Changing a nanobody against a RelE/ParE family toxin

The site on this target, a type II toxin-antitoxin system RelE/ParE family toxin from Bacteroidota, posed a mixed chemical problem. A strand offered backbone hydrogen bonds, while the neighboring helices set aromatic and aliphatic side chains among acidic ones. A binder had to cover the greasy surface without stranding the polar groups. All structures and effects on binding described here were computed, and none was tested at the bench.

Target sequence: MDYIIEFADKAQFELFDGWSWYEMQQTGLGNRFEDEVYKKIEQVRKNPLFYMVVGKHRQANTEVFPYVIVFRIEKKRNVIWIASIFHTSRHPKRKNR

Starting nanobody: QVQLVESGGGLVQAGGSLRLSCAASGRTSSVDLYGWFRQAPGKEREIVGAINIKRGFTYYADSVRGRVTISRDYAQNTVYLQMNSLKPEDTAVYYCAATNNPRWPMFGQEDGYAYWGQGTQVTVSS

Backbone model:
Amino acid sequence: MDYIIEFADKAQFELFDGWSWYEMQQTGLGNRFEDEVYKKIEQVRKNPLFYMVVGKHRQANTEVFPYVIVFRIEKKRNVIWIASIFHTSRHPKRKNR
Amino acid sequence: QVQLVESGGGLVQAGGSLRLSCAASGRTSSVDLYGWFRQAPGKEREIVGAINIKRGFTYYADSVRGRVTISRDYAQNTVYLQMNSLKPEDTAVYYCAATNNPRWPMFGQEDGYAYWGQGTQVTVSS
């Protein structure tokens, strides 16, 4: 059964911040970033146990953009909860999330 | 244009359940995002949850997360809000809202929704 993807507040705003930053660098680049994030989320949905556990969450890296998707599996609700989407080098405390 | 009509509100005891319906009509094929909002007396309208129907992504406010579920009937152009373990604090007018693909933020901003229903009252007695 496919998991339902549910976004935390933080994750949706972080995705917007990333989109905005890339779009300011080059028209269309934000959309490419967004598509890469969504593609990774679909890979996570299909095989969430593939990704390494870090604390109470798991982490998946986007392929081209240097972003980490932090998520957890809520089995009782059949949900993958997307907790955060952050740039690997912009947040020096990202390992403690 | 998209028209939204909520139904299913009413009086329910605390701990009970209720399912609200939002029937959508008009140019519904262009809708990307449906949201449920509520407004309690003397308070500002707040999001309950939303579903992006193109991506299958969902969001729920912290105050209701785990107690509510948004679902869609693909054939009927109807979006549902299933509410369980209801509390007196859930008493409000509940609104269905829709838009054709608001950019960002994806779910939570009231002003990103173009179409609104007239609301249905939910009253939770203690």

Numbering runs sequentially along each chain and follows no antibody scheme. Residues cited below with numbers under 50 belong to the target, and all others to the nanobody. Its CDR2 loop initially lay along the target's strand, and CDR3 reached the helices. Each mutant was built on and compared with the incumbent, the best design up to then.

The first mutant combined p.Phe57Leu, p.Tyr59Asp and p.Gly108Pro. In CDR2, Phe57 had rested on the target's Ile5, Phe7, Tyr38 and Ile41, and Tyr59 had hydrogen-bonded to Asp9. Gly108, in CDR3, had grazed Gln12. The model judged this mutant far less likely to bind and could not place it reliably. Repulsion between Asp59 and Asp9 was one plausible cause among several.

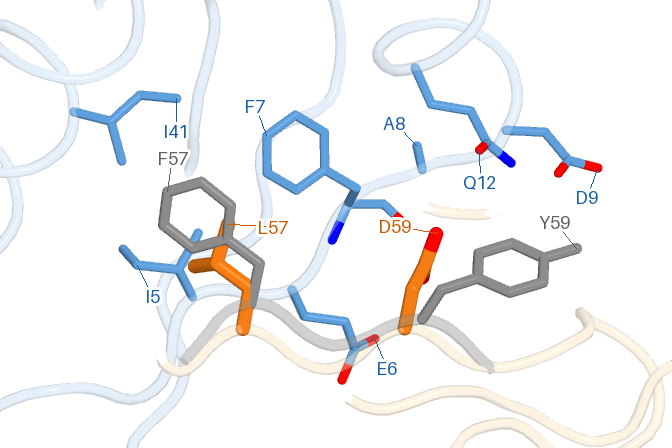
The p.Phe57Leu and p.Tyr59Asp changes overlaid on the earlier pose near Ile5, Phe7 and Asp9, with old side chains gray, new ones orange and target residues blue. Only one of the repeated predictions is pictured each time, with dashes for its possible hydrogen bonds; a bond that most other predictions lack is treated as absent in the text.

Next came p.Pro105Leu and p.Phe107Leu in CDR3. Pro105 had touched Phe13, and Phe107 had lain against Phe7 and Gln12. Predicted binding was essentially unchanged, so the starting design stayed. Leu105 reached Leu15 and Leu107 kept a backbone hydrogen bond to Gln12, but Trp104 left Leu15 and Phe16. Gains and losses apparently balanced.

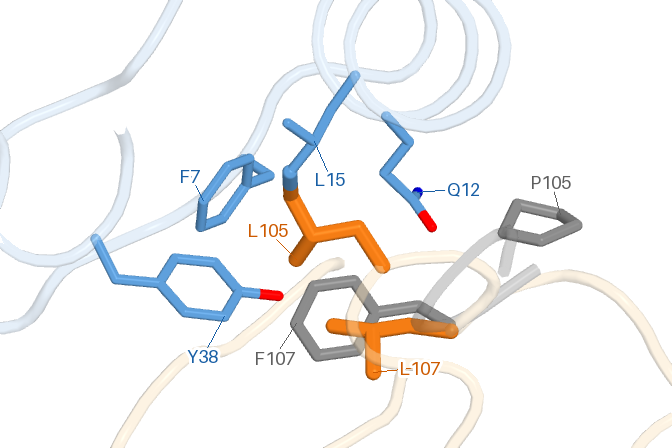
The p.Pro105Leu and p.Phe107Leu changes near Phe7, Gln12 and Leu15, with the old binder overlaid on the new pose.

Another mutant paired p.Thr58Ile with p.Arg103Gly. Thr58 had bonded backbone to backbone with Ile5 and Phe7, whereas Arg103 had no lasting contact. The pair outperformed in silico and became the incumbent. Ile58 preserved the strand pairing and added packing on Ile4, while Gly103 only brushed Trp19 and Asn31. A branched hydrophobe plausibly suited the strand, though neither change was tested alone.

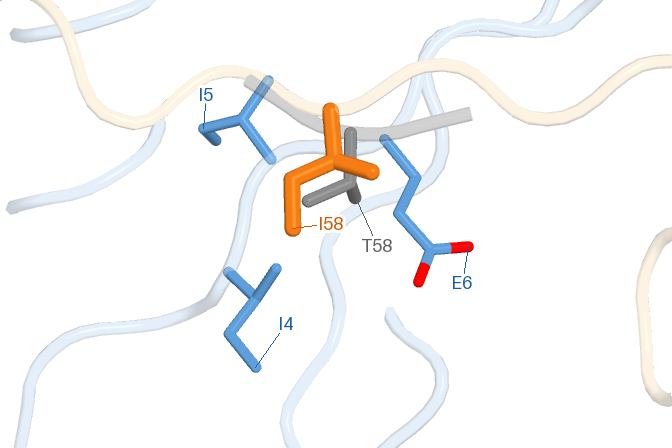
The p.Thr58Ile change beside Ile4, Ile5 and Glu6.

The changes p.Gly56Phe, p.Trp104Ile and p.Pro105Tyr followed. Gly56 had skimmed Ile5, Trp104 had covered Phe16 and Trp19, and Pro105 now sat among Leu15, Phe16, Trp19 and Glu34. The calculation disfavored the set. Phe56 bonded to the Ile5 backbone, Ile104 moved to Phe7, Leu15 and Tyr38, and Tyr105 lacked proline's Leu15 contact and backbone bond to Tyr38. The rearranged loop may have fitted less snugly.

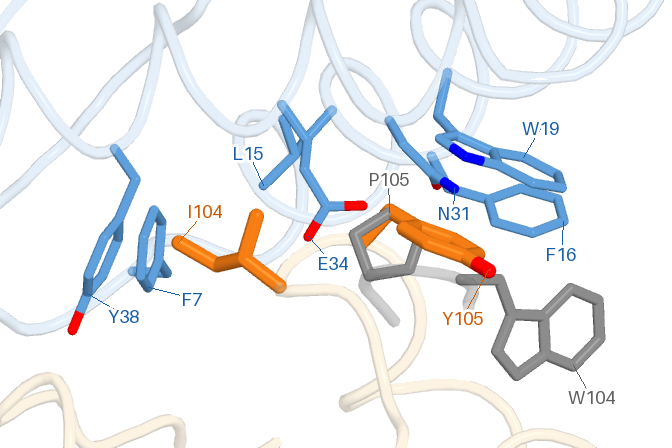
The p.Trp104Ile and p.Pro105Tyr changes among Leu15, Phe16, Trp19 and Tyr38.

Then p.Phe57Tyr was joined by p.Gly103Arg, a reversion. Phe57 had by now added Glu42 to its hydrophobic neighbors, and Gly103 had hardly met the target. This mutant was predicted to bind more tightly and took over as incumbent. Tyr57 retained the ring's packing and hydrogen-bonded to Glu42, while Arg103 merely grazed Trp19. The hydroxyl probably suited the patch's acidic rim, and Gly103 seemed unnecessary for the earlier gain.

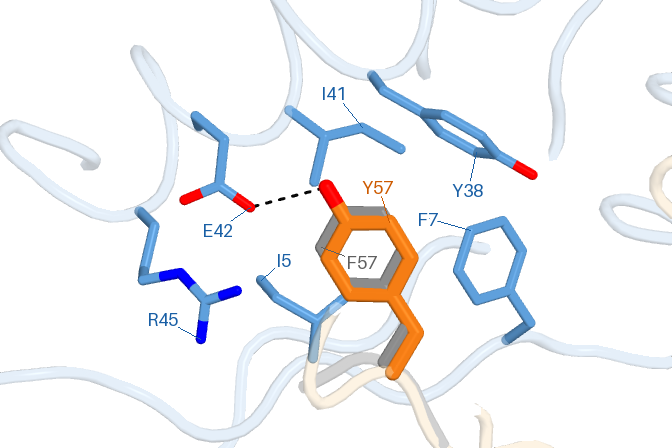
The p.Phe57Tyr change among Phe7, Tyr38, Ile41 and Glu42.

With p.Arg55Ile and p.Gly108Gln, a mutant replaced an arginine that leaned on Tyr38 and made a backbone bond to Arg45, plus the glycine near Gln12. It underperformed severely in silico and yielded no trustworthy pose. Isoleucine may have lacked arginine's reach, or CDR3 may have needed glycine's flexibility.

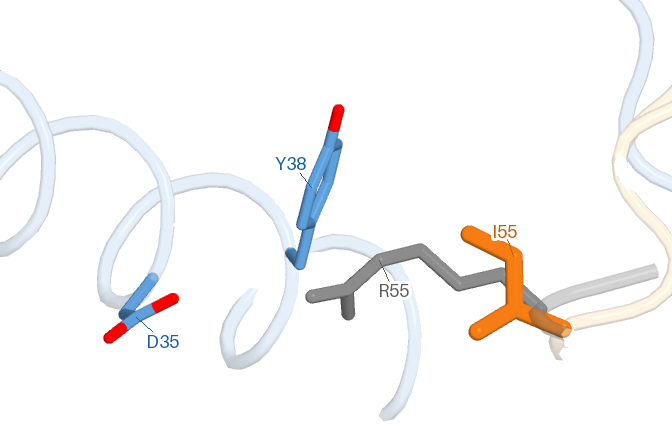
The p.Arg55Ile change overlaid on the earlier pose near Asp35 and Tyr38.

Two rings were exchanged in p.Tyr59Thr and p.Phe107Thr. Tyr59 had spanned Phe7, Ala8, Asp9 and Gln12, hydrogen-bonding to Asp9, and Phe107 had touched Phe7. Predicted binding was much weaker. Both threonines reached only Gln12, and framework Asp62 also lost hold of Asp9. Threonine was probably too short to stand in for Tyr59.

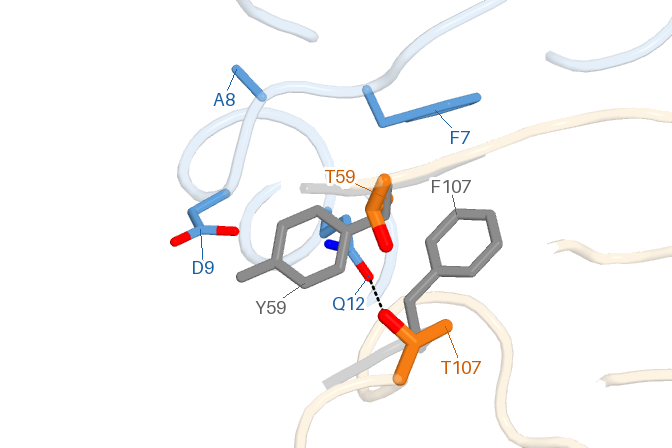
The p.Tyr59Thr and p.Phe107Thr changes near Phe7, Asp9 and Gln12.

A further mutant carried p.Gly56Val, p.Pro105Ser and p.Met106Leu. Gly56 had lain near Ile5, Pro105 against Leu15, Trp19 and Glu34, and Met106 against Phe16. By the model, it was less likely to bind. Yet Val56 met Ile4, Leu106 added Trp19, Ser105 hydrogen-bonded to Glu34, and Arg103 formed a salt bridge there. Trp104 left Phe16 and Asp62 lost a bond to Asp9, but the contacts did not clearly explain the result.

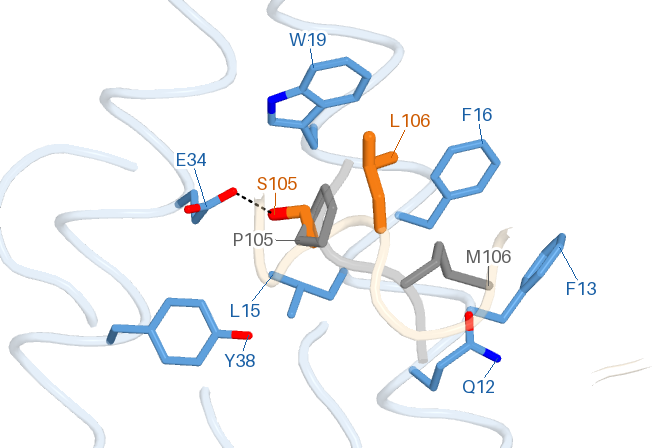
The p.Pro105Ser and p.Met106Leu changes near Leu15, Phe16, Trp19 and Glu34.

In CDR2, p.Tyr57His and p.Ile58Met altered the ring bonded to Glu42 and its strand-paired neighbor. The pair underperformed in silico. Met58 kept the backbone bonds and touched Glu6, but His57 reached neither Ile41 nor Glu42. The smaller, more polar ring likely filled the patch less well.

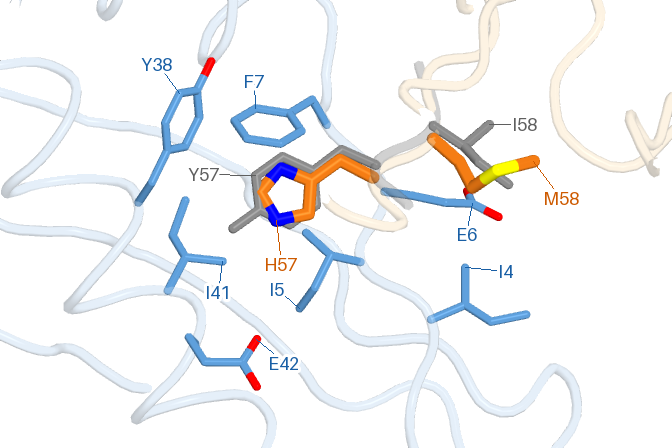
The p.Tyr57His and p.Ile58Met changes near Ile5, Glu6, Ile41 and Glu42.

The combination of p.Tyr59Lys and p.Phe107Leu replaced the tyrosine bonded to Asp9 and the ring resting on Phe7. It was strongly disfavored by the calculation. Lys59 formed a salt bridge with Asp9, but both positions lost Phe7, and Trp104 left Phe16 and Trp19. A complementary charge apparently could not repay the lost packing.

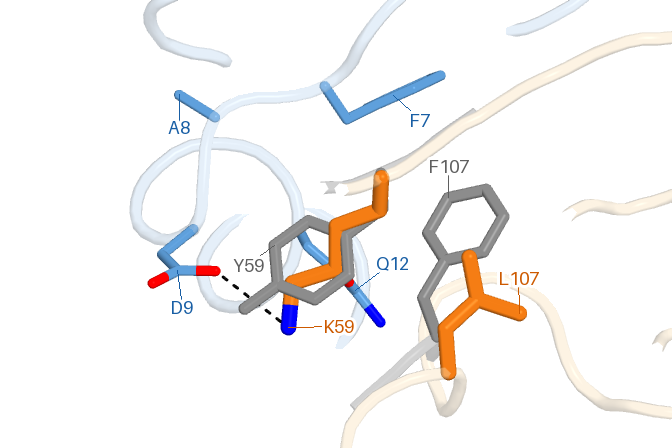
The p.Tyr59Lys and p.Phe107Leu changes near Phe7, Asp9 and Gln12.

Next, p.Tyr57Phe, p.Tyr59Arg and p.Arg103Leu removed the tyrosines bonded to Glu42 and Asp9, along with the arginine skirting Trp19. This mutant was far less likely to bind, by the model, which found no dependable arrangement for it. Since earlier incumbents had tolerated Phe57 and done without Arg103, suspicion fell mainly on position 59.

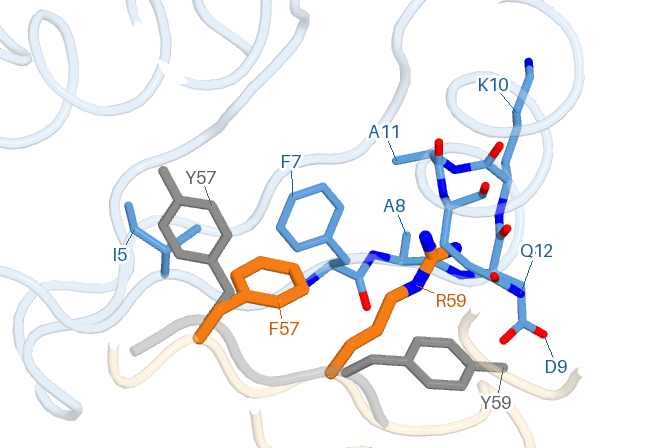
The p.Tyr57Phe and p.Tyr59Arg changes overlaid on the earlier pose near Ile5, Phe7 and Asp9.

In CDR3, p.Pro105Phe and p.Phe107Leu replaced residues that had touched Leu15, Trp19 and Glu34, and Phe7, respectively. Weaker binding was predicted. Phe105 added Phe16, but Leu107 only brushed Gln12, and Tyr59 slipped off Phe7 and Ala8. The bulk at 105 may have disturbed the neighboring fit.

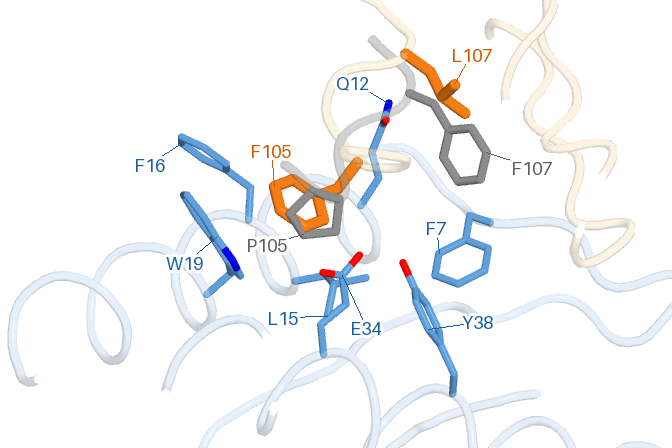
The p.Pro105Phe and p.Phe107Leu changes near Phe7, Leu15, Phe16 and Trp19.

The changes p.Tyr57Asp, p.Ile58Val and p.Tyr59Gly rewrote the stretch that paired with the strand and reached Glu42 and Asp9. The mutant underperformed by a wide margin in silico. Val58 kept the pairing, but Asp57 lost Tyr38, Ile41 and Glu42, and Gly59 made almost no contact. Backbone bonds seemed insufficient without the flanking rings.

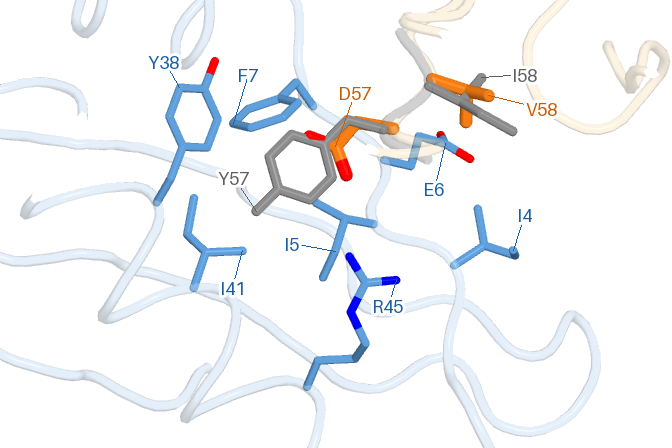
The p.Tyr57Asp and p.Ile58Val changes near Ile5, Phe7, Tyr38 and Ile41.

Another CDR3 mutant combined p.Pro102Asp, p.Pro105Ser and p.Phe107Ala. Pro102 had made no persistent contact, Pro105 had rested on Leu15, Trp19 and Glu34, and Phe107 on Phe7. The calculation favored it, and it became the incumbent. Ser105 hydrogen-bonded to Glu34, Arg103 engaged Asn31, and Gly56 paired with Ile5, although Tyr57 lost Glu42. Asp102 and Ala107 made only glancing contacts. Shedding two prolines and a ring may have let the loop settle. Ser105 had also appeared in a disfavored mutant, so its value probably depended on context.

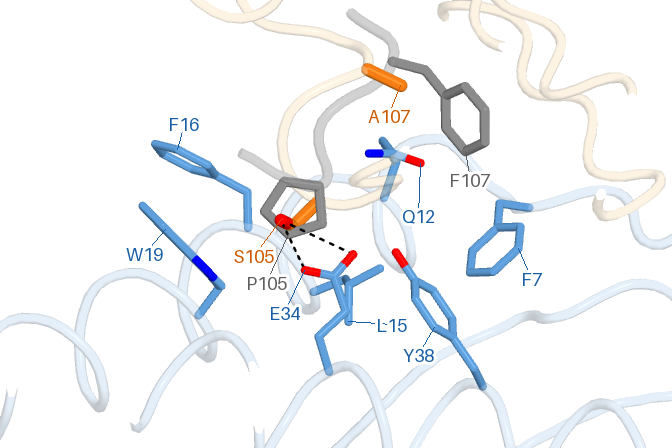
The p.Pro105Ser and p.Phe107Ala changes near Phe7, Leu15, Trp19 and Glu34.

Then came p.Tyr57Glu and p.Tyr59Phe. Tyr57 had covered Ile5, Phe7, Tyr38 and Ile41, and Tyr59 had bonded to Asp9. This mutant was predicted to bind much more weakly. Glu57 held only Tyr38, and Phe59 touched Phe7 and Gln12 but lost Asp9. Both a charge in the greasy patch and the missing hydroxyl could have contributed.

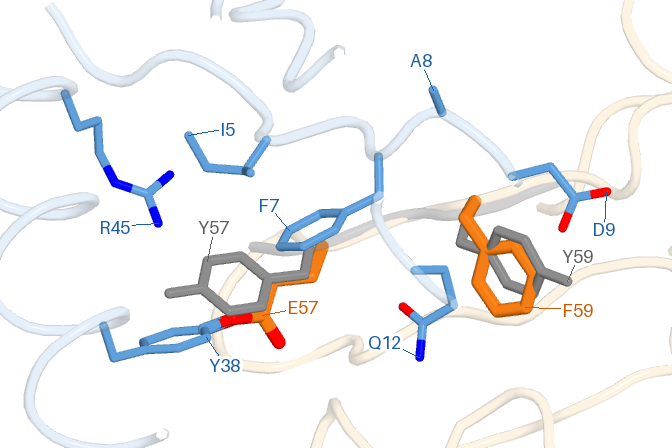
The p.Tyr57Glu and p.Tyr59Phe changes near Phe7, Asp9 and Tyr38.

The pair p.Tyr57Ile and p.Arg103Lys altered that same ring and an arginine now bonded to Asn31 and salt-bridged to Glu34 and Asp35. The calculation disfavored it. Ile57 missed Ile41, and Lys103 lost Asn31 and bridged only to Asp35. Isoleucine probably covered too little, and lysine's single amine could not match the branched guanidinium group.

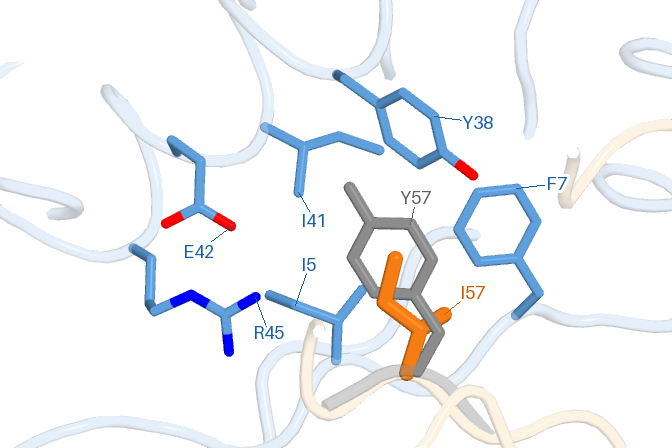
The p.Tyr57Ile change among Ile5, Phe7, Tyr38 and Ile41.

The best design overall carried p.Phe57Tyr, p.Thr58Ile, p.Pro102Asp, p.Pro105Ser and p.Phe107Ala. It was far more likely to bind than the starting nanobody, by the model, and its interface was predicted with confidence.

Final nanobody: QVQLVESGGGLVQAGGSLRLSCAASGRTSSVDLYGWFRQAPGKEREIVGAINIKRGYIYYADSVRGRVTISRDYAQNTVYLQMNSLKPEDTAVYYCAATNNDRWSMAGQEDGYAYWGQGTQVTVSS

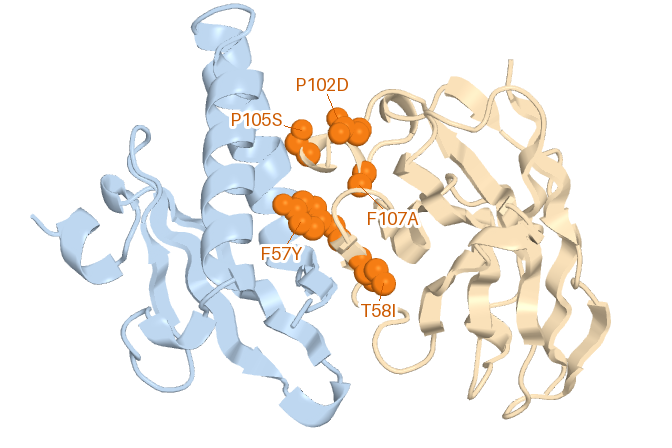
The whole final complex, with the target pale blue, the binder pale orange and side chains that differ from the start as orange spheres.

Taken together, the predictions favored a CDR2 that paired with the target's strand at Ile5 and Phe7, with a hydrophobe at 58 against Ile4 and an aromatic ring on either side. Tyr57 covered Ile5, Phe7, Tyr38 and Ile41, and Tyr59 supplied both packing and a hydroxyl for Asp9. In CDR3 they favored Arg103 against Asn31, Glu34 and Asp35, Trp104 among Phe7, Gln12, Leu15 and Tyr38, and a small hydrogen-bond donor at 105 for Glu34. Met106 covered Phe16, and 107 could be small in this setting.

The predictions argued against acidic or smaller, nonaromatic residues at 57, histidine there, and every replacement tried for Tyr59. Mutants altering Arg55, Gly56 or Gly108 also fared poorly. Because changes always came in groups, these preferences remained inferences, but the calculation seemed to reward polar bonds most when the packing around them survived.